Reshaping a nanobody against a HipA N-terminal subdomain

The target is a HipA N-terminal subdomain 1 domain-containing protein: MLRLKCIGGPLYGQEYSHPYNEFTFLDQHTGKKFVYRKHTLDFKPPQDFFVAESIPRNFAYQLALQVLHSQYLSKN

The starting binder is a nanobody, numbered sequentially along its chain: QVQLQESGGGLVQPGGSLRLSCAASGSISSLNLMGWYRQPPGKQREWVATILNNGEIMYADSVKGRFAISRDNAKNTVYLQMNDLKPEDTAVYYCNAVRGRSISWGQGTQVTVSS

A model of the two together, with the target as the first chain:
């Protein structure tokens, strides 16, 4: 069971638990489907995320940084 | 490297509106993304909205339909239009920006929604 933070899409910033490297989320309010795929981003140490397929790959790191840094600031 | 300064916060009644501004010290067109976060009293800083430099926009569920993020590249400014404000929206609002591996935050502006 993978438990990873989600990047982009309706689950952005939330942790999601799933047994596989890919899942589809149905946003019941809009009826839209969002595909998330596991990606390793090159933080130090490297970290895994579920990244929305709709997100251009060149934004994945920047979106993850925004989420991680905001969580760091909330603890301090 | 980029310095950010929020403005437009204040005291407003429930149901009211405010527009926050985030002025950048340099060109925002070179930033990968900008966004708004908020920190309610005694709580964790939480995500509100993000705009990518390709124009894509995302919102937290709690603000969809009430808040609108926009940018003006000529003025190097990002805005957050907040409508139908509720007491739960009371927080310090922070602007941020990301370029490459670098993140910058503003100092914050207080929004208080109270009758």
């Amino acid at each position: 069971m993978l438990r990873l933070k989600c990047i982009g899409g309706p689950l952005y910033g939330q942790e999601y638990s799933h047994p596989y490297n890919e899942f589809t989320f149905l946003d019941q309010h809009t009826g839209k489907k969002f595909v998330y795929r596991k990606h390793t981003l090159d933080f130090k140490p490297p970290q895994d995320f579920f990244v929305a397929e709709s997100i251009p790959r060149n934004f994945a790191y920047q979106l993850a940084l925004q989420v991680l840094h905001s969580q760091y600031l909330s603890k301090n | 490297q980029v310095q950010l300064q929020e403005s437009g916060g204040g005291l407003v009644q429930p149901g009211g509106s405010l527009r926050l501004s985030c002025a950048a010290s340099g060109s925002i067109s070179s930033l990968n993304l900008m966004g708004w976060y908020r920190q309610p009293p005694g709580k964790q800083r939480e995500w509100v909205a993000t705009i990518l430099n390709n124009g894509e926009i995302m919102y937290a569920d709690s603000v969809k339909g009430r808040f609108a993020i926009s940018r003006d590249n000529a003025k190097n400014t990002v805005y957050l239009q907040m409508n139908d404000l509720k007491p739960e929206d009371t927080a310090v609002y922070y602007c941020n920006a990301v370029r490459g591996r670098s993140i910058s935050w503003g100092q914050g502006t207080q929004v208080t929604v109270s009758s």

All structures and outcomes here are model predictions, and none has been checked by experiment.

Is L52W/M58Q, in the binder's CDR2, a favourable change for binding? Prediction: no, it is strongly unfavourable. In the starting design, Leu52 rests against Phe59 and Leu63 on the target's helix, while Met58 meets the target's Gly8 and Leu63. The variant cannot be placed reliably. Tryptophan may crowd this hydrophobic patch, or glutamine may be too polar for it, but the step cannot separate the two.

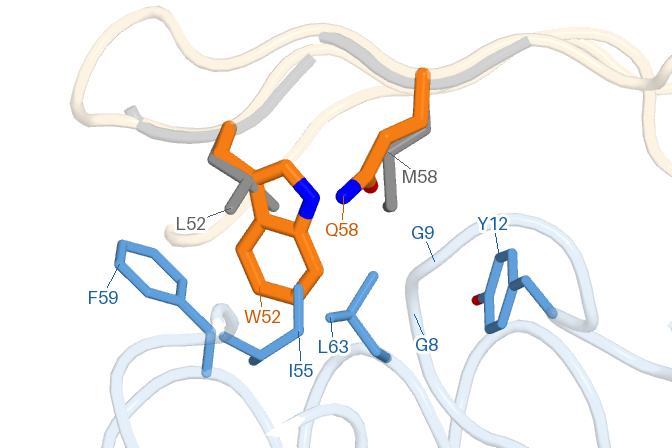
L52W/M58Q laid onto the earlier pose near the target's Gly8, Phe59 and Leu63, with old side chains gray, new ones orange and target residues blue. Throughout, dashed lines are the polar contacts of just the one model drawn; the description keeps to bonds found in a majority of the models.

Would you expect L33W to help the binder engage the target? Prediction: no, it should hinder engagement severely. Leu33 in CDR1 sits against the target's Gln62, Leu63 and Gln66, and with tryptophan there no dependable complex emerges. The likely reason is too little room for a large, rigid ring so close to the helix.

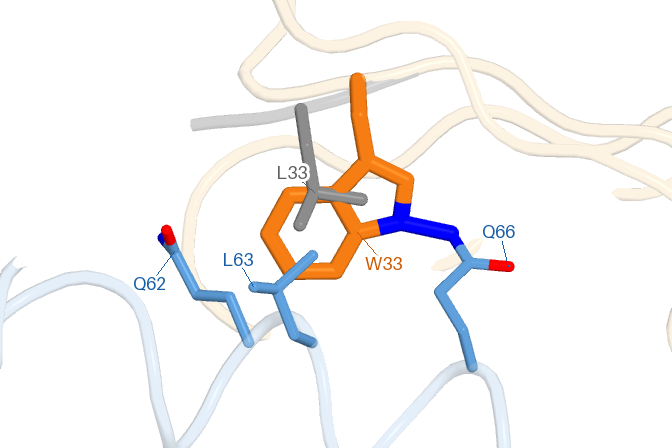
L33W beside the target's Gln62, Leu63 and Gln66.

Will the target be bound less tightly after N96T? Prediction: no, about equally tightly. Asn96 in CDR3 lies against the target's Gln66 and hydrogen-bonds to it, whereas threonine only grazes it. The binder's Thr50 also loses its bond to Gln66, while Val98 gains contact there. These hydrogen bonds seem dispensable, and the starting design remains the current lead.

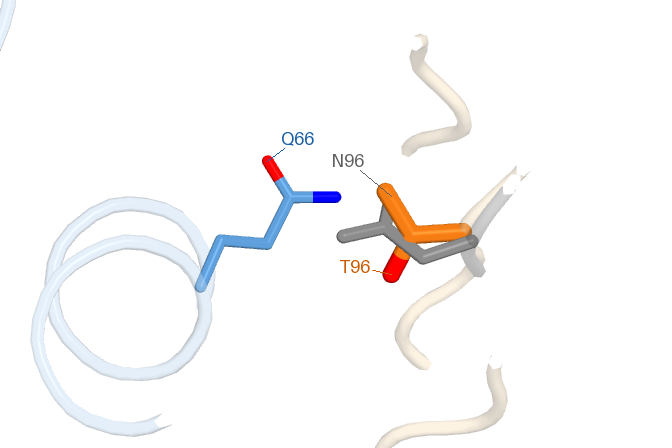
N96T beside the target's Gln66.

Compared with the current lead, does L52D/N54L/V98T improve binding? Prediction: no, binding declines sharply. The binder's Leu52 and Asn54 both touch the target's Phe59, and Val98 touches its Gln62. The variant finds no convincing fit. Putting a charged aspartate against a hydrophobic surface is a plausible cause, though the other substitutions may contribute.

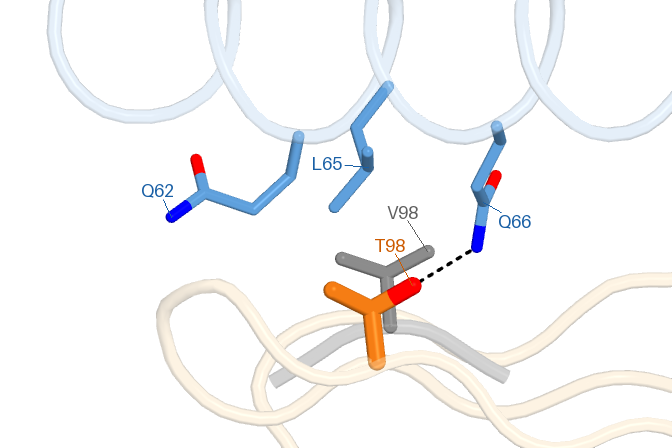
V98T near the target's Gln62, Leu65 and Gln66.

Is L52S a favourable change? Prediction: no, it is very unfavourable, and the binder's position on the target becomes uncertain. Here position 52 changes alone, so the loss can be assigned to it. Small, polar serine presumably cannot cover the target's Phe59 and Leu63 as leucine does.

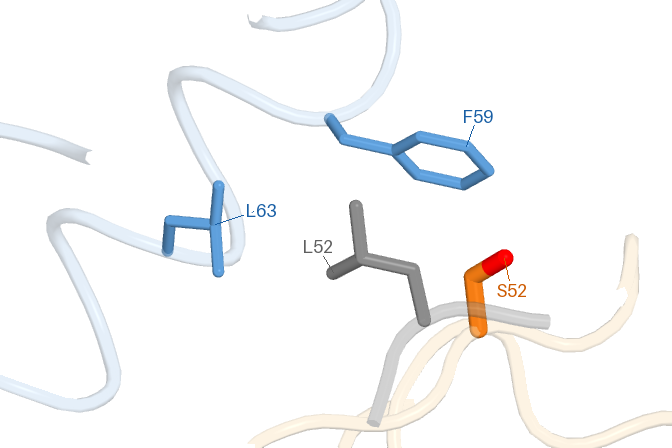
L52S beside the target's Phe59 and Leu63.

Should L33Y/V98I help engagement? Prediction: no, it should hinder it greatly. Both substitutions enlarge binder side chains that already touch the target's Gln62, and no trustworthy arrangement results. Tyrosine may crowd the helix as tryptophan seemed to, although the extra bulk of isoleucine could also matter.

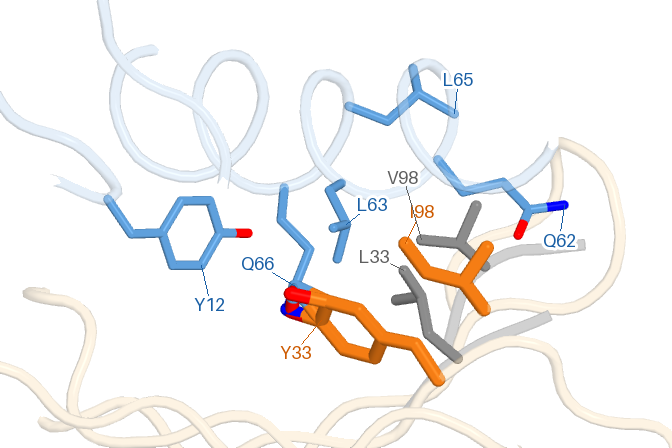
L33Y/V98I near the target's Gln62, Leu63, Leu65 and Gln66.

Will the target be held less tightly after N54F/N96R/R101Y? Prediction: yes, far less tightly. In the current lead, Asn54 touches the target's Phe59 and Asn96 bonds to its Gln66. Arg101 in CDR3 forms a salt bridge with the target's Asp42 and hydrogen-bonds to that residue's backbone and to Tyr61. The variant adds bulk at 54 and 96 and removes the charge at 101, but it has no settled binding mode to show which matters.

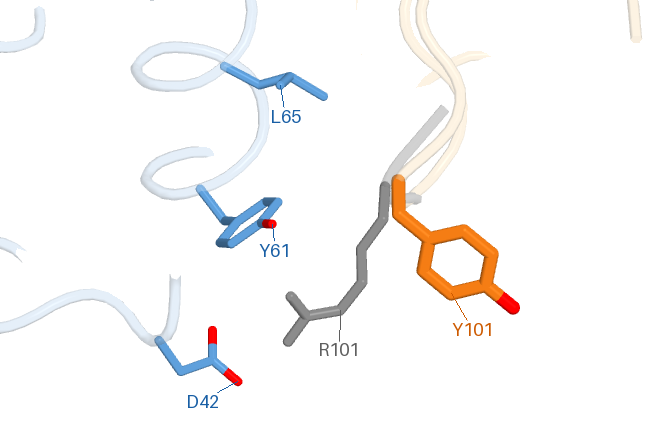
R101Y laid onto the earlier pose near the target's Asp42, Tyr61 and Leu65.

Does G100K improve on the current lead? Prediction: no, binding is on a par. Gly100 in CDR3 hydrogen-bonds to the target's Gln62 through its backbone, and lysine keeps that bond. The new side chain seems to be tolerated without adding anything, so it is not retained.

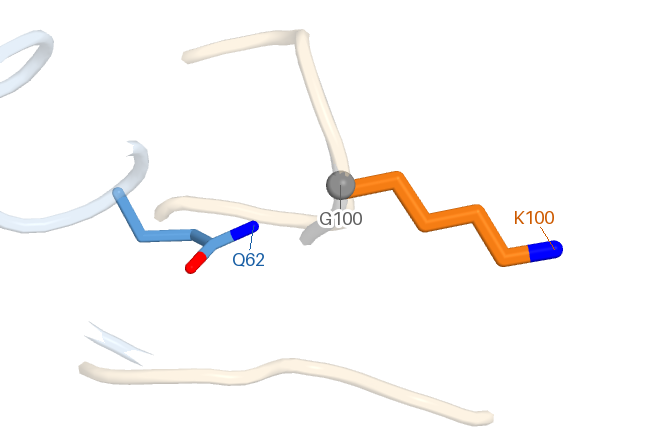
G100K beside the target's Gln62.

Is L33G/L52A/G100F favourable for binding? Prediction: no, it is markedly unfavourable, with no clear placement on the target. The binder gives up both leucines that meet the target's Leu63 and gains a ring where its backbone bonded to Gln62. Lost hydrophobic contact would fit the L52S result, but no single substitution can be blamed.

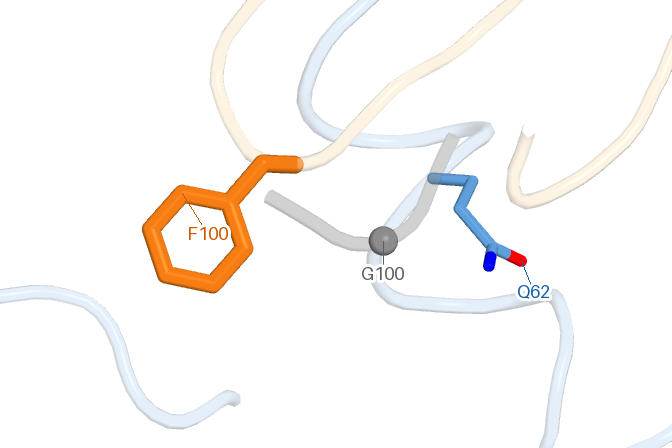
G100F beside the target's Gln62.

Would you expect N32Q to help the binder engage? Prediction: yes, it should help. Asn32 in CDR1 touches only the target's Gln62, while glutamine, one methylene longer, also reaches Phe59. That extra reach apparently outweighs the contact that the binder's Leu52 loses with the target's Leu63. This variant becomes the current lead.

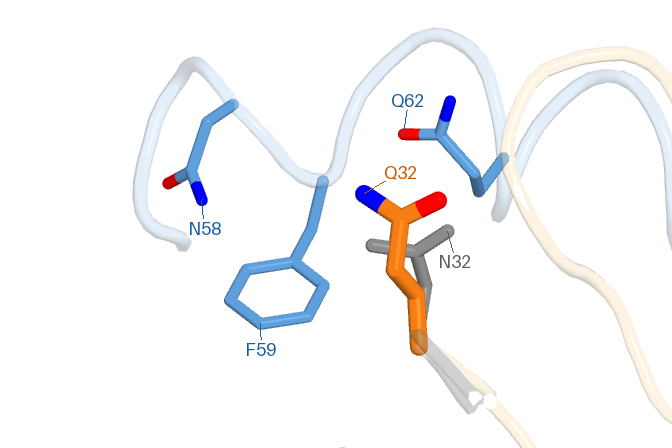
N32Q near the target's Asn58, Phe59 and Gln62.

Will binding be less tight after N54G? Prediction: yes, less tight. Asn54 in CDR2 leans on the target's Phe59, and glycine makes no lasting contact. The binder's Met58 and Trp105 pick up contact with the target's Gly8 and His69 respectively, seemingly too little to compensate. Less cover for Phe59, or a floppier loop, could explain the loss. Asn54 stays.

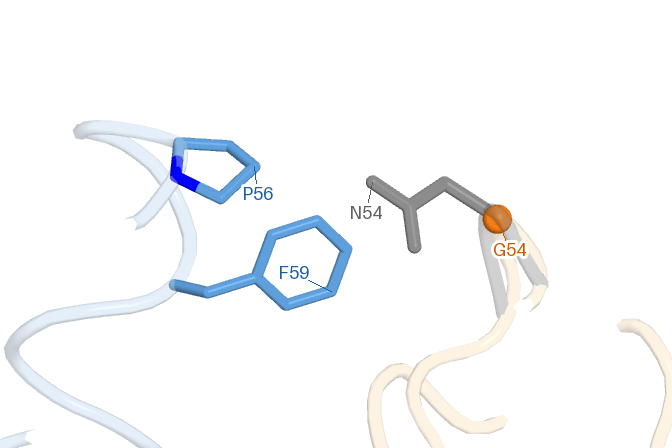
N54G near the target's Pro56 and Phe59.

Against the current lead, does L33V/V98G improve binding? Prediction: yes, binding improves. Val33 keeps leucine's contacts with the target's Gln62, Leu63 and Gln66 and adds a backbone hydrogen bond to Gln66. Gly98 only brushes Gln62 and Gln66. Elsewhere, the binder's Gln32 gives up Gln62 and bonds to the backbone of the target's Asn58, Leu52 regains Leu63, and Met58 touches Gly8, while Tyr37 and Thr50 lose their contacts with Gln66. Smaller side chains may let the helix settle closer, though neither substitution is tested alone. Both enter the current lead.

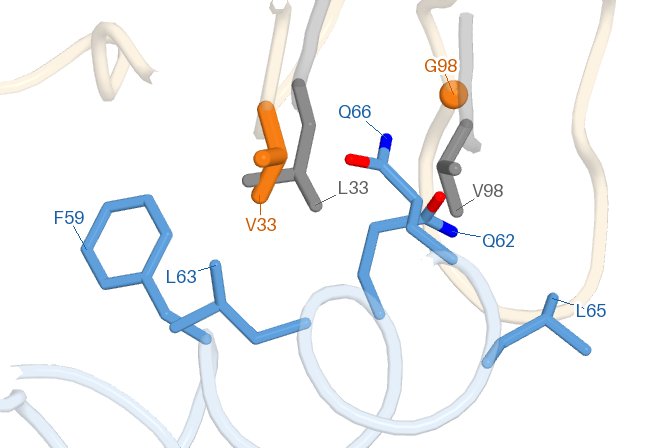
L33V/V98G near the target's Phe59, Gln62, Leu63, Leu65 and Gln66.

Is Q32N/G98L a favourable change? Prediction: no, it is heavily unfavourable. Asn32 touches the target's Phe59 and Gln62 but lacks glutamine's bond to Asn58. Leu98 presses against the target's Gln62, Leu65 and Gln66, and the binder's Tyr37, Thr50 and Met58 gain contacts too. However, Val33 loses its hold on Gln66, and Arg101 its bond to the backbone of Asp42. Leucine may wedge the helix away from Val33, and the shorter residue at 32 may share the blame. Added contact is no guarantee of a better fit.

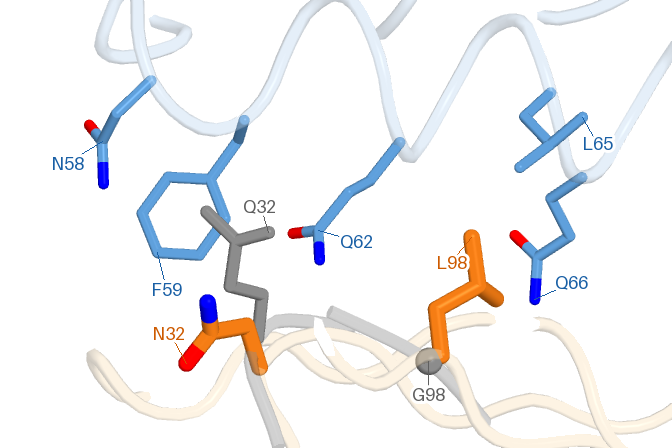
Q32N/G98L near the target's Asn58, Phe59, Gln62, Leu65 and Gln66.

Should M58S/G98E/I103M help engagement? Prediction: no, it should hinder it badly, leaving no credible complex. The binder's Met58 touches the target's Gly8, and Ile103 in CDR3 lies along its Leu65, Gln66 and His69. Glutamate brings bulk and charge to the space that Gly98 leaves open, which may be the problem, but the effects cannot be disentangled.

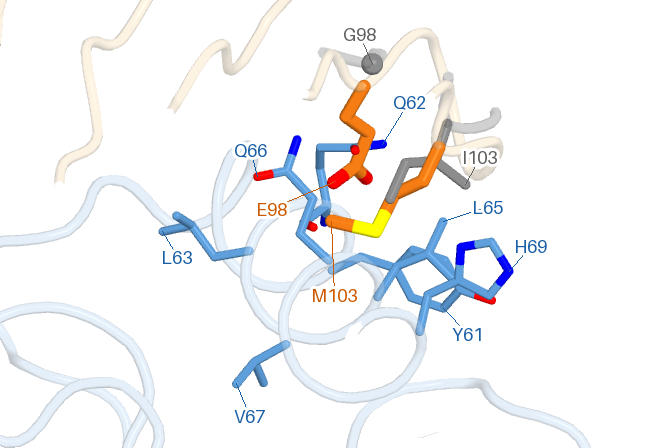
G98E and I103M laid onto the earlier pose near the target's Gln62, Leu65, Gln66 and His69.

Will the target be bound less tightly after R101K? Prediction: no, about as tightly. Lysine stays against the target's Tyr61 but loses arginine's hydrogen bonds and the salt bridge with Asp42. Those polar links may be worth little, perhaps because water competes for them. The current lead keeps Arg101.

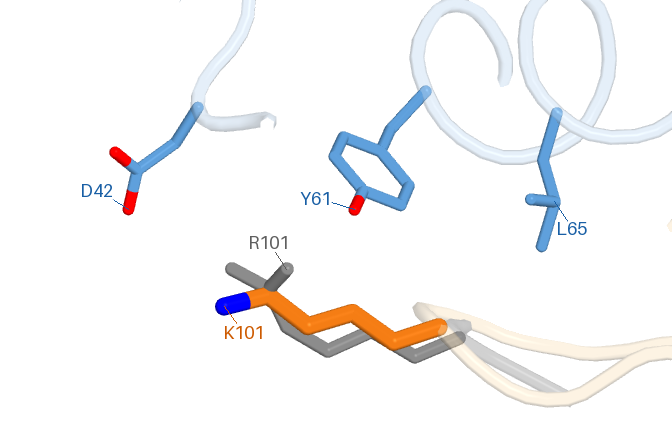
R101K near the target's Asp42, Tyr61 and Leu65.

Compared with the current lead, does N96T/R99K/S102N, all in CDR3, improve binding? Prediction: yes, binding improves. Thr96 replaces a hydrogen bond to the target's Gln66 with close packing. Lys99, like arginine, hardly reaches the target's Gln62, and Asn102 keeps serine's backbone bond to it. The clearest gain is at the binder's framework Tyr37, which now meets the target's Gln66 and Val67 and bonds to the Val67 backbone. N96T alone was neutral in the starting design, so the benefit may depend on the new surroundings or on its companions. The whole set is kept.

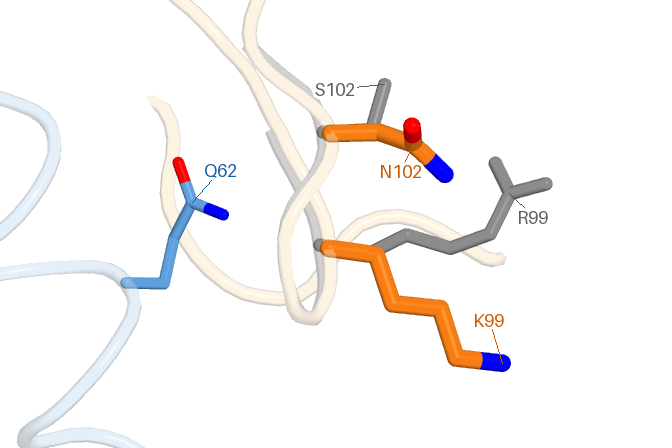
R99K and S102N beside the target's Gln62.

The best design overall carries N32Q/L33V/N96T/V98G/R99K/S102N. It is predicted to bind far better than the starting nanobody, with a confidently modelled interface.

Its sequence is: QVQLQESGGGLVQPGGSLRLSCAASGSISSLQVMGWYRQPPGKQREWVATILNNGEIMYADSVKGRFAISRDNAKNTVYLQMNDLKPEDTAVYYCTAGKGRNISWGQGTQVTVSS

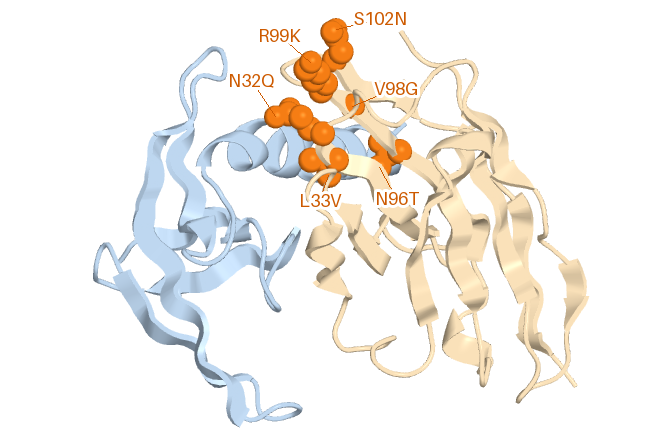
The whole final complex, with the target pale blue, the binder pale orange and side chains that differ from the start as orange spheres.

What, then, does this target want from a binder? The predictions favour a close fit along its helical stretch from Asn58 to Ser74. Around the target's Phe59 and Leu63, they favour a medium-sized hydrophobic leucine at binder position 52, the reach of glutamine at 32, and asparagine over glycine at 54. Facing the target's Gln62 and Gln66, they favour compact residues: valine at 33 paired with glycine at 98, and threonine or asparagine at 96.

In the rest of CDR3, positions 100 and 102 bond through their backbones, position 101 accepts arginine or lysine against the target's Tyr61, and Ile103 lies along the helix. Framework residues Tyr37, Gln44, Arg45 and Trp105 cover its far end, while Trp47 meets the target's Tyr12 and Lys64 pairs with its Asp27, though none of these was varied.

The predictions argue against aromatic rings at 33 and a small, polar side chain at 52. Less firmly, since other substitutions came with them, they also discourage charge or extra bulk at 52 and refilling the space at 98.